# Tuning a nanobody against a ribbon-helix-helix protein

A tryptophan, set in a helix between an aspartate and a phenylalanine, is the most distinctive residue of this binding site. Around it lie acidic side chains, several leucines, a tyrosine and the short loop that ends the chain. The target is a ribbon-helix-helix domain-containing protein from Acetobacteraceae, and the binder is a nanobody of 122 residues.

Target sequence: MCNLLQGRDPADFAQTSRSVRLSGRSTSVRLERVFWDALGEIATAEGVSVPRLIALLHDEAEDWFGDIDNLASLLRAACILYRRRSP

Starting nanobody: EVQLVESGGGLVQPGGSLTLSCAASGFTSNIIGWAWYRQAPGKKRELVAGIFQLNIKDYMDSVKGRFTISRDNAKNSVYLQMNSLRAEDTAVYYCAALIRFSADKRERKIYWGQGTLVTVSS

Structure prediction before any mutation:
Amino acid sequence: MCNLLQGRDPADFAQTSRSVRLSGRSTSVRLERVFWDALGEIATAEGVSVPRLIALLHDEAEDWFGDIDNLASLLRAACILYRRRSP
Amino acid sequence: EVQLVESGGGLVQPGGSLTLSCAASGFTSNIIGWAWYRQAPGKKRELVAGIFQLNIKDYMDSVKGRFTISRDNAKNSVYLQMNSLRAEDTAVYYCAALIRFSADKRERKIYWGQGTLVTVSS
């Protein structure tokens, strides 16, 4: 536990923003690099692009839960839930 | 037209278990997600568990560790295994399915079942 961050590249925790198109509108998403990497891994495993993956998750969440007031929070949660999806 | 039929509800003692099932019939080739909702008397309908695209599962806090959602795509069915049932779990349980009807992903609709009653009582 004490060595979790030792030897890690500080850029892994740097936030970057990417623009995505959701429901015909451009939306900016700011995430830590580790989550962009996780989204990339999910997208590769599922055979879709990262922008497509974000749109799928956003659209489904809106259909079930209503308005999404923090897309970055949704995406971080999805990365964690994806890793826990198996029984 | 799409129809959802729930089954498996009933009367059970606290600590008991039930398995709810929901089967979709009609034009169901593109079910992209399922959820179970419940509504107790005098309360608003609340999400209990969902199984979403990419087999992502989520649960309301009070049922985590006790309930398990699963699906069988070949049978167009979703299940809710309910263990360690408590009196506060008493409600009508509704199955919901999110269906996409065309290659254009903008044609989506949520379908609801009629509900199945679960009563947890001594």
């Amino acid at each position: 536990m004490c060595n979790l961050l030792q030897g890690r590249d500080p850029a892994d925790f740097a936030q970057t923003s990417r623009s995505v198109r959701l429901s015909g509108r451009s939306t900016s998403v700011r995430l830590e690099r580790v989550f962009w990497d996780a989204l990339g891994e999910i997208a590769t495993a599922e055979g879709v692009s990262v922008p497509r993956l974000i749109a799928l998750l956003h659209d489904e969440a809106e259909d079930w839960f209503g308005d999404i007031d923090n897309l970055a929070s949704l995406l971080r949660a999805a990365c964690i839930l994806y890793r826990r999806r198996s029984p | 037209e799409v129809q959802l039929v729930e089954s498996g509800g009933g009367l059970v003692q606290p600590g008991g278990s039930l398995t709810l099932s929901c089967a979709a019939s009609g034009f169901t080739s593109n079910i992209i997600g399922w959820a179970w909702y419940r509504q107790a008397p005098g309360k608003k309908r609340e999400l209990v568990a969902g199984i979403f695209q990419l087999n992502i599962k989520d649960y309301m806090d009070s049922v985590k560790g006790r309930f398990t959602i699963s699906r069988d795509n070949a049978k167009n069915s979703v299940y809710l295994q309910m263990n360690s049932l408590r009196a506060e779990d008493t409600a009508v349980y509704y199955c919901a399915a999110l269906i996409r009807f065309s290659a254009d992903k903008r044609e989506r609709k949520i379908y609801w079942g009629q509900g199945t009653l679960v009563t947890v009582s001594s």

All structures and effects on binding here are computed, and none has been tested by experiment. Residues are numbered sequentially along each chain, not by an antibody scheme. Each variant makes one replacement in the template, meaning the best design so far, within the nanobody's binding loops (CDR1, CDR2 and CDR3).

1. K57Q replaces a CDR2 lysine in the starting design, which has no reliable modeled pose from which to read contacts. Introduce it and what you get is a large improvement in predicted binding. The nanobody now settles on the target, although Gln57 only grazes the target's Leu81 and Ser86. Removing a positive charge near the target's arginine-rich tail may help, but such light contacts do not explain the size of the gain. This variant becomes the template.

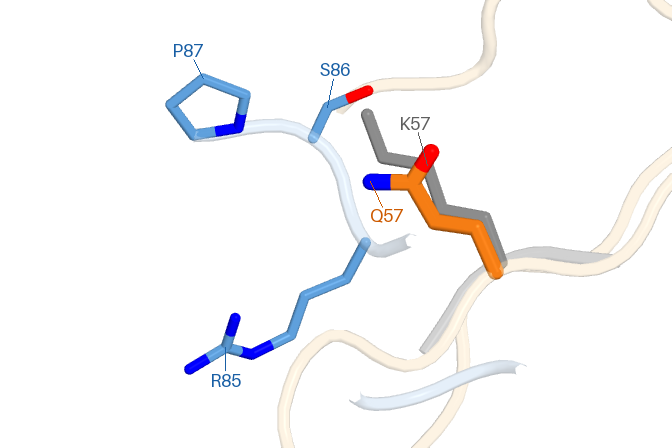
K57Q near target Arg85, Ser86 and Pro87, with the old side chain in gray, the new one in orange and the target's residues in blue. These views use one predicted model apiece and draw its polar contacts as dashes; the description keeps to bonds found in a majority of the models.

2. L98K puts a lysine in place of a CDR3 leucine that rests against the target's Asp63 and Trp64. It is predicted to impair binding severely, and the template keeps Leu98. The variant has no dependable pose. A lysine might seem a natural partner for the aspartate, but the cost of partly burying its long, charged side chain beside the tryptophan likely outweighs any attraction.

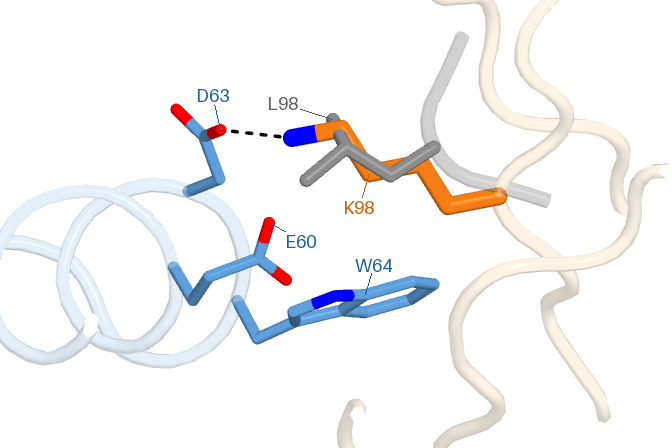
L98K with target Glu60, Asp63 and Trp64.

3. T28V exchanges a hydroxyl for a methyl group at a CDR1 position that makes no lasting contact with the target. With this replacement, the nanobody is predicted to bind more readily. Val28 also stays out of the interface, but elsewhere the backbone of binder Leu54 gains a hydrogen bond to target Arg85. The benefit is presumably indirect, perhaps through the way the loops sit. Val28 is carried forward.

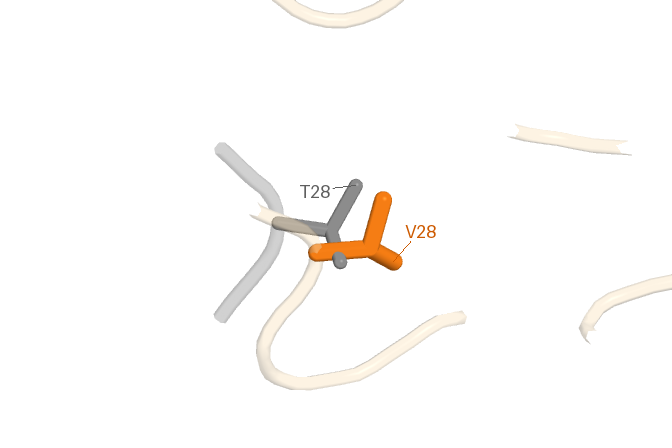
T28V, with no target residue close enough to be drawn.

4. A35W puts the largest side chain in place of a small CDR1 alanine that touches target Trp64. Make this replacement and what you get is a steep decline in predicted binding. No convincing complex emerges. The alanine's methyl group probably leaves just enough room for the target's ring, and a second tryptophan would compete for that space. Ala35 stays.

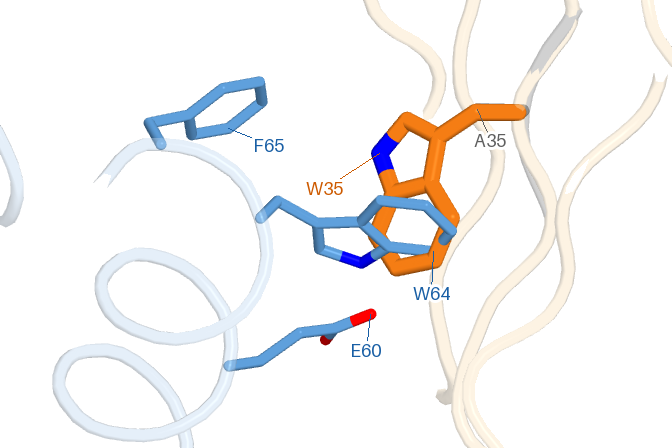
A35W laid onto the template's pose, with target Glu60, Trp64 and Phe65.

5. L54F changes the CDR2 leucine that lies against target Glu46 and Tyr82 and bonds through its backbone to Arg85. It is predicted to improve binding. Phe54 gives up that hydrogen bond but keeps Glu46 and Tyr82, and also reaches the target's Leu53, Leu56 and Leu57. Binder Gln57 now sits against target Ser86 and hydrogen-bonds to its backbone. The broad, nonpolar ring appears to fill a leucine-lined pocket more completely, and Phe54 joins the template.

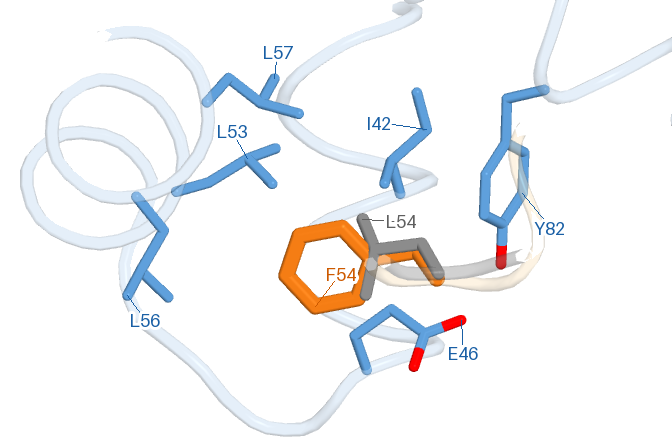
L54F among target Ile42, Glu46, Leu53, Leu56, Leu57 and Tyr82.

6. F52K replaces another CDR2 phenylalanine, which lies across target Glu60, Trp64 and Phe65. The nanobody is now expected to bind far less readily, and the model cannot place it with confidence. Lysine could in principle pair with the glutamate, but it is likely a poor substitute for a flat ring against the target's aromatic side chains. The template retains Phe52.

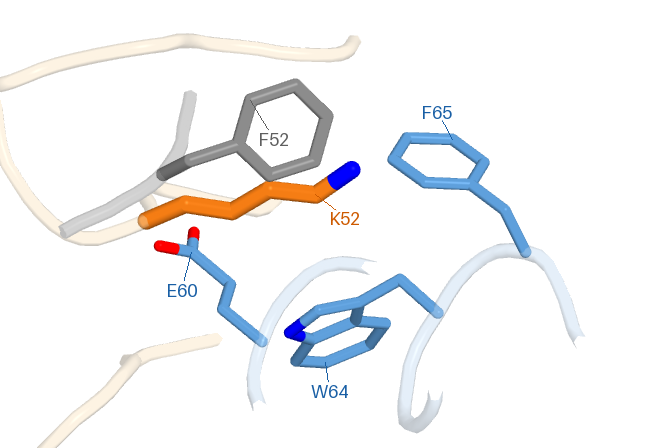
F52K with target Glu60, Trp64 and Phe65.

7. Q57I swaps in a branched hydrocarbon for the glutamine that touches target Ser86 and bonds to its backbone. Introduce it and the result is a decline in predicted binding. Ile57 leans on target Arg83 instead, and binder Asn55 also loses its hydrogen bond to the Ser86 backbone. An isoleucine side chain cannot make hydrogen bonds, which plausibly loosens the hold on the target's tail. Gln57 remains.

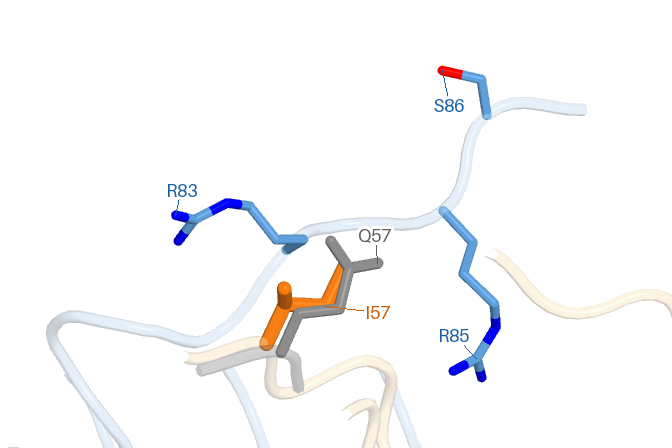
Q57I beside target Arg83, Arg85 and Ser86.

8. F54R puts an arginine where the binder's ring meets target Glu46, Leu53, Leu56, Leu57 and Tyr82. It is expected to weaken binding a great deal, so the template is unchanged. There is no trustworthy pose to inspect. Although Glu46 offers an opposite charge, most of this pocket is nonpolar and likely cannot repay the cost of stripping water from an arginine.

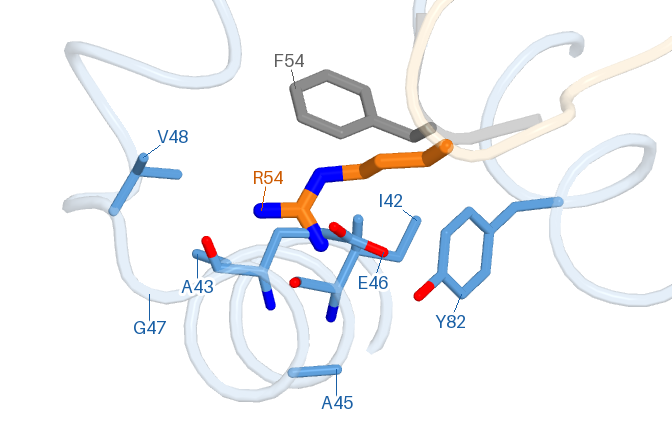
F54R laid onto the template's pose, with target residues including Ile42, Glu46, Val48 and Tyr82.

9. F54Q replaces the same ring, among the same target leucines, with a neutral amide. The nanobody is now predicted to bind much less readily, and again finds no settled position. This suggests that charge is not the whole problem with arginine, since an uncharged polar side chain also fails to stand in for the ring. Phe54 is kept.

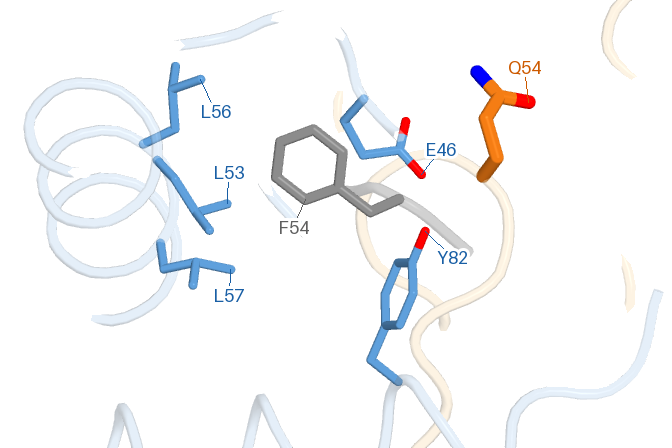
F54Q laid onto the template's pose, with target Glu46, Leu53, Leu56, Leu57 and Tyr82.

10. L98N returns to the CDR3 leucine, which in the current template touches target Glu60, Asp63 and Trp64. Introduce asparagine and what you get is no real shift in predicted binding. Asn98 stays against Asp63 and Trp64 and hydrogen-bonds to Asp63, but lets go of Glu60. Binder Ile110 gains contact with target Asp63, while binder Phe52 parts from target Phe65. Asparagine resembles leucine in shape, and its new bond may offset the lost packing. With no clear gain, the template keeps Leu98.

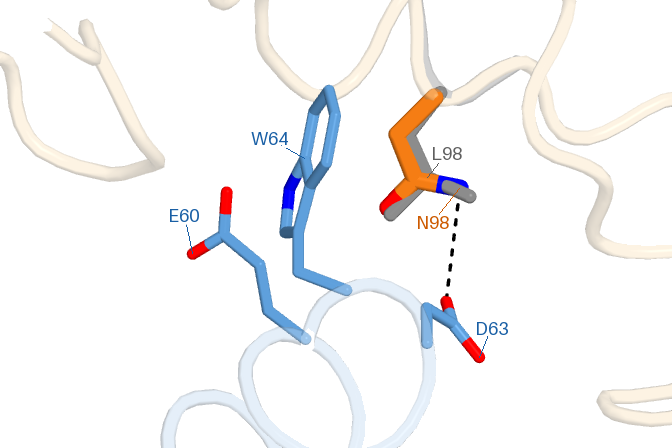
L98N with target Glu60, Asp63 and Trp64.

11. R108H changes a CDR3 arginine that forms a salt bridge with target Asp63. It makes little difference to computed binding. His108 touches Asp63 and hydrogen-bonds to it, binder Arg100 takes over the salt bridge, and binder Leu98 slips off target Glu60. The loop seems to have more than one way to satisfy this aspartate. Arg108 stays in the template.

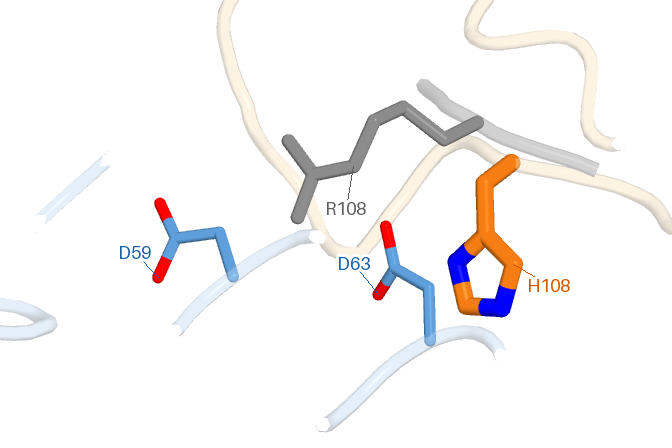
R108H near target Asp59 and Asp63.

12. L98Q puts a glutamine in place of the leucine lying against target Glu60, Asp63 and Trp64. The nanobody is now predicted to bind less readily. Gln98 hydrogen-bonds to Asp63 and Trp64 and still rests on the tryptophan, which binder Tyr37 now touches too. However, binder Ile32, Phe54 and Gln57 lose their packing with target Glu60, Leu56 and Ser86, respectively. Being one carbon longer than asparagine, glutamine may make its bonds at the expense of the wider fit. It is not carried forward.

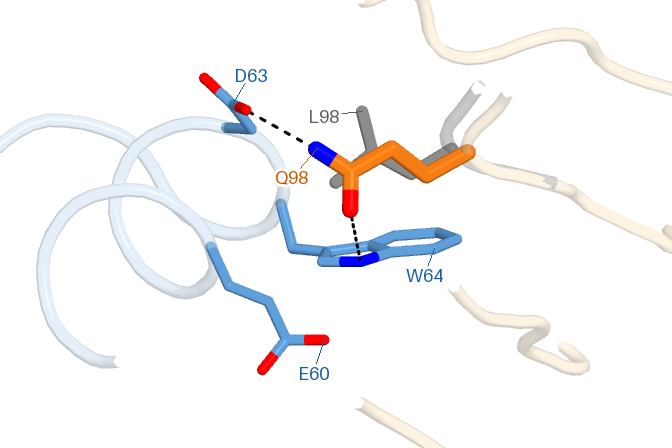
L98Q with target Glu60, Asp63 and Trp64.

13. F54M substitutes a flexible, nonpolar chain for the ring held among target Glu46, Tyr82 and the pocket's leucines. Make this replacement and you get a decline in predicted binding. Met54 keeps most of the ring's partners but misses target Leu56, and binder Gln57 loses both its packing and its hydrogen bond with target Ser86. Hydrophobic character seems enough to preserve the pose, while the ring probably fills the space better. The template holds on to Phe54.

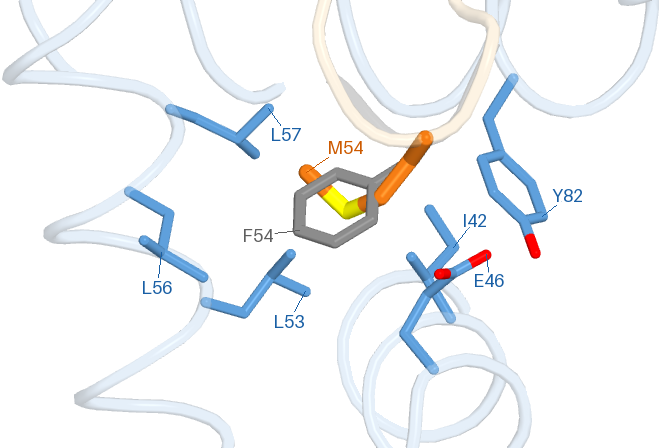
F54M among target Ile42, Glu46, Leu53, Leu56, Leu57 and Tyr82.

14. F54T places a short, branched side chain where the ring spans the target's leucines, Glu46 and Tyr82. It is predicted to impair binding sharply, and it is set aside. The model yields no reliable arrangement of the two proteins. Threonine is likely too short to reach across the pocket, and its hydroxyl is a poor match for the oily lining.

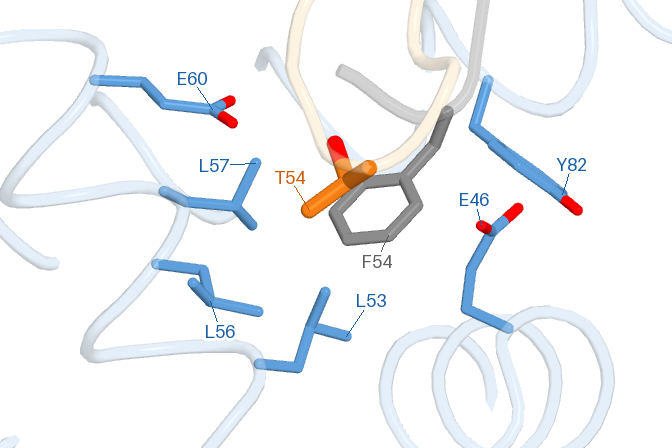
F54T with target Glu46, Leu53, Leu56, Leu57, Glu60 and Tyr82.

15. I110Y enlarges a CDR3 isoleucine that sits against target Trp64. The nanobody is now expected to bind far less readily. Tyr110 touches target Asp63 and Trp64 and hydrogen-bonds to their backbone, and binder Lys105 gains a salt bridge with target Asp59. Meanwhile, binder Gln57, Ala96 and Leu98 stop packing against target Ser86, Trp64 and Glu60, respectively. The bulkier side chain may disturb the fit around the tryptophan, though these mixed changes do not fully explain so large a drop. Ile110 remains.

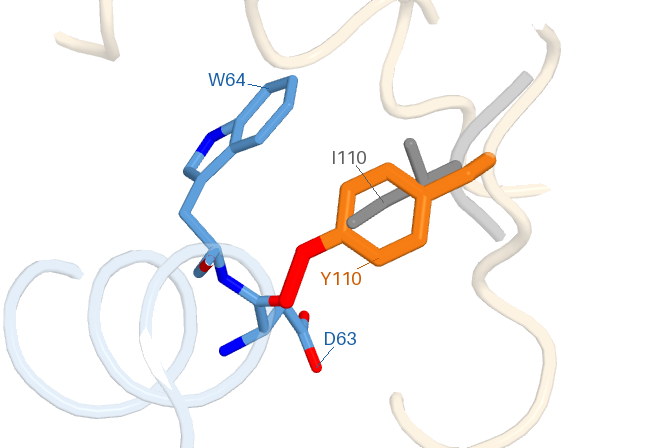
I110Y beside target Asp63 and Trp64.

16. R106G removes the side chain of a CDR3 arginine that has no consistent partner on the target. Introduce it and what you get is essentially no shift in predicted binding. Gly106 has no such partner either, so the position probably contributes little to the interface. The template is left as it is.

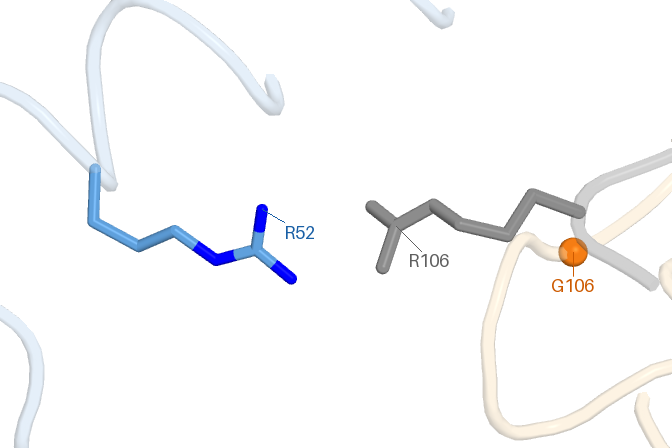
R106G with target Arg52.

17. G33K adds a long, charged side chain at a CDR1 glycine that only brushes target Glu60 and Trp64. It is expected to damage binding badly. The variant has no well-defined pose. A glycine can matter for the space it leaves, and a lysine here would likely crowd the target's helix despite the nearby glutamate. Gly33 is retained.

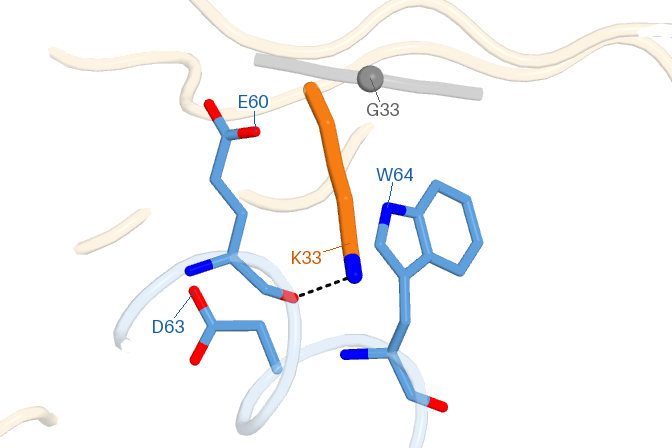
G33K with target Glu60, Asp63 and Trp64.

18. L98V shortens the leucine that contacts target Glu60, Asp63 and Trp64, while keeping it nonpolar. The nanobody is now predicted to bind less readily. Val98 reaches Asp63 and Trp64 but not Glu60, and packing also lapses between binder Phe52 and target Phe65 and between binder Gln57 and target Ser86. Valine gives up much the same contacts as asparagine, and may fare worse because it offers no hydrogen bond in return. Leu98 stays.

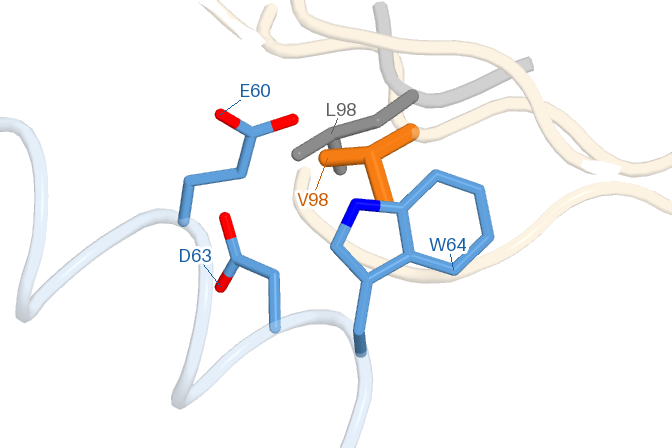
L98V with target Glu60, Asp63 and Trp64.

19. A97M lengthens a CDR3 alanine that makes only glancing contact with target Trp64. Introduce methionine and predicted binding stays about the same. Met97 likewise just skims the tryptophan, and binder Leu98 loses contact with target Glu60. The added atoms probably point away from the interface, and the template keeps Ala97.

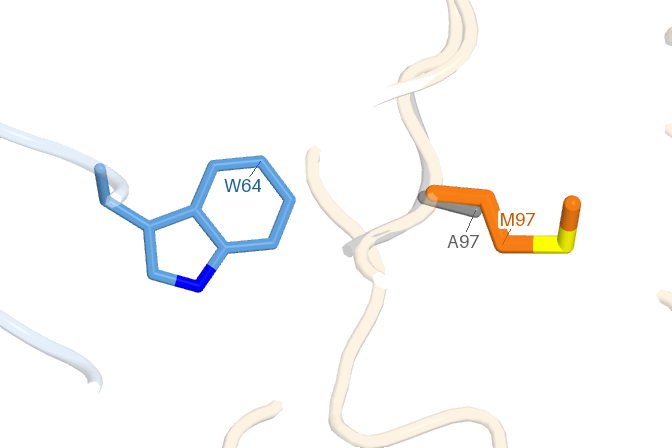
A97M near target Trp64.

The best design overall is variant 5, which carries T28V, L54F and K57Q. It ranks far above the start in predicted binding, and its interface is modeled with confidence.

Final nanobody: EVQLVESGGGLVQPGGSLTLSCAASGFVSNIIGWAWYRQAPGKKRELVAGIFQFNIQDYMDSVKGRFTISRDNAKNSVYLQMNSLRAEDTAVYYCAALIRFSADKRERKIYWGQGTLVTVSS

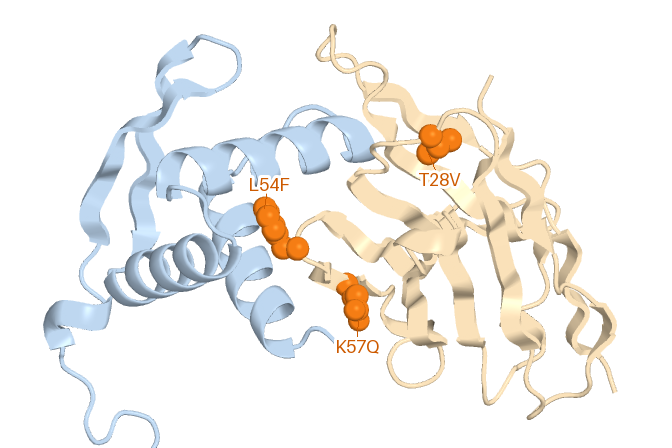
The whole final complex, with the target in pale blue, the binder in pale orange and the side chains that differ from the start as orange spheres.

So what does this target want from a binder? The predictions favor a close-fitting, mostly nonpolar cradle for its Trp64, built from the binder's Ala35, Phe52, Ala96, Leu98 and Ile110. They favor small residues at binder positions 33 and 35, the ring at 52, and isoleucine over tyrosine at 110. Position 98 does best with leucine or the similarly shaped asparagine. Alongside, binder Ile32 touches target Glu60, binder Gln53 hydrogen-bonds to it, and the binder's framework Leu47 meets target Phe65, although no variant tests these positions.

For the pocket formed by target Glu46, Leu53, Leu56, Leu57 and Tyr82, the predictions favor a large hydrophobic side chain at binder position 54, with phenylalanine ahead of leucine and methionine. At the edges they favor polar partners: glutamine at 57 for the backbone of target Ser86, and either arginine or histidine at 108 for target Asp63. Away from the interface, valine is preferred to threonine at 28.

The replacements to avoid, by these predictions, are polar or charged side chains at binder position 54, extra bulk at 35 and 110, and lysine at 33, 52 or 98, however inviting the target's acidic residues look. New hydrogen bonds do not appear to make up for a poorer fit across the interface.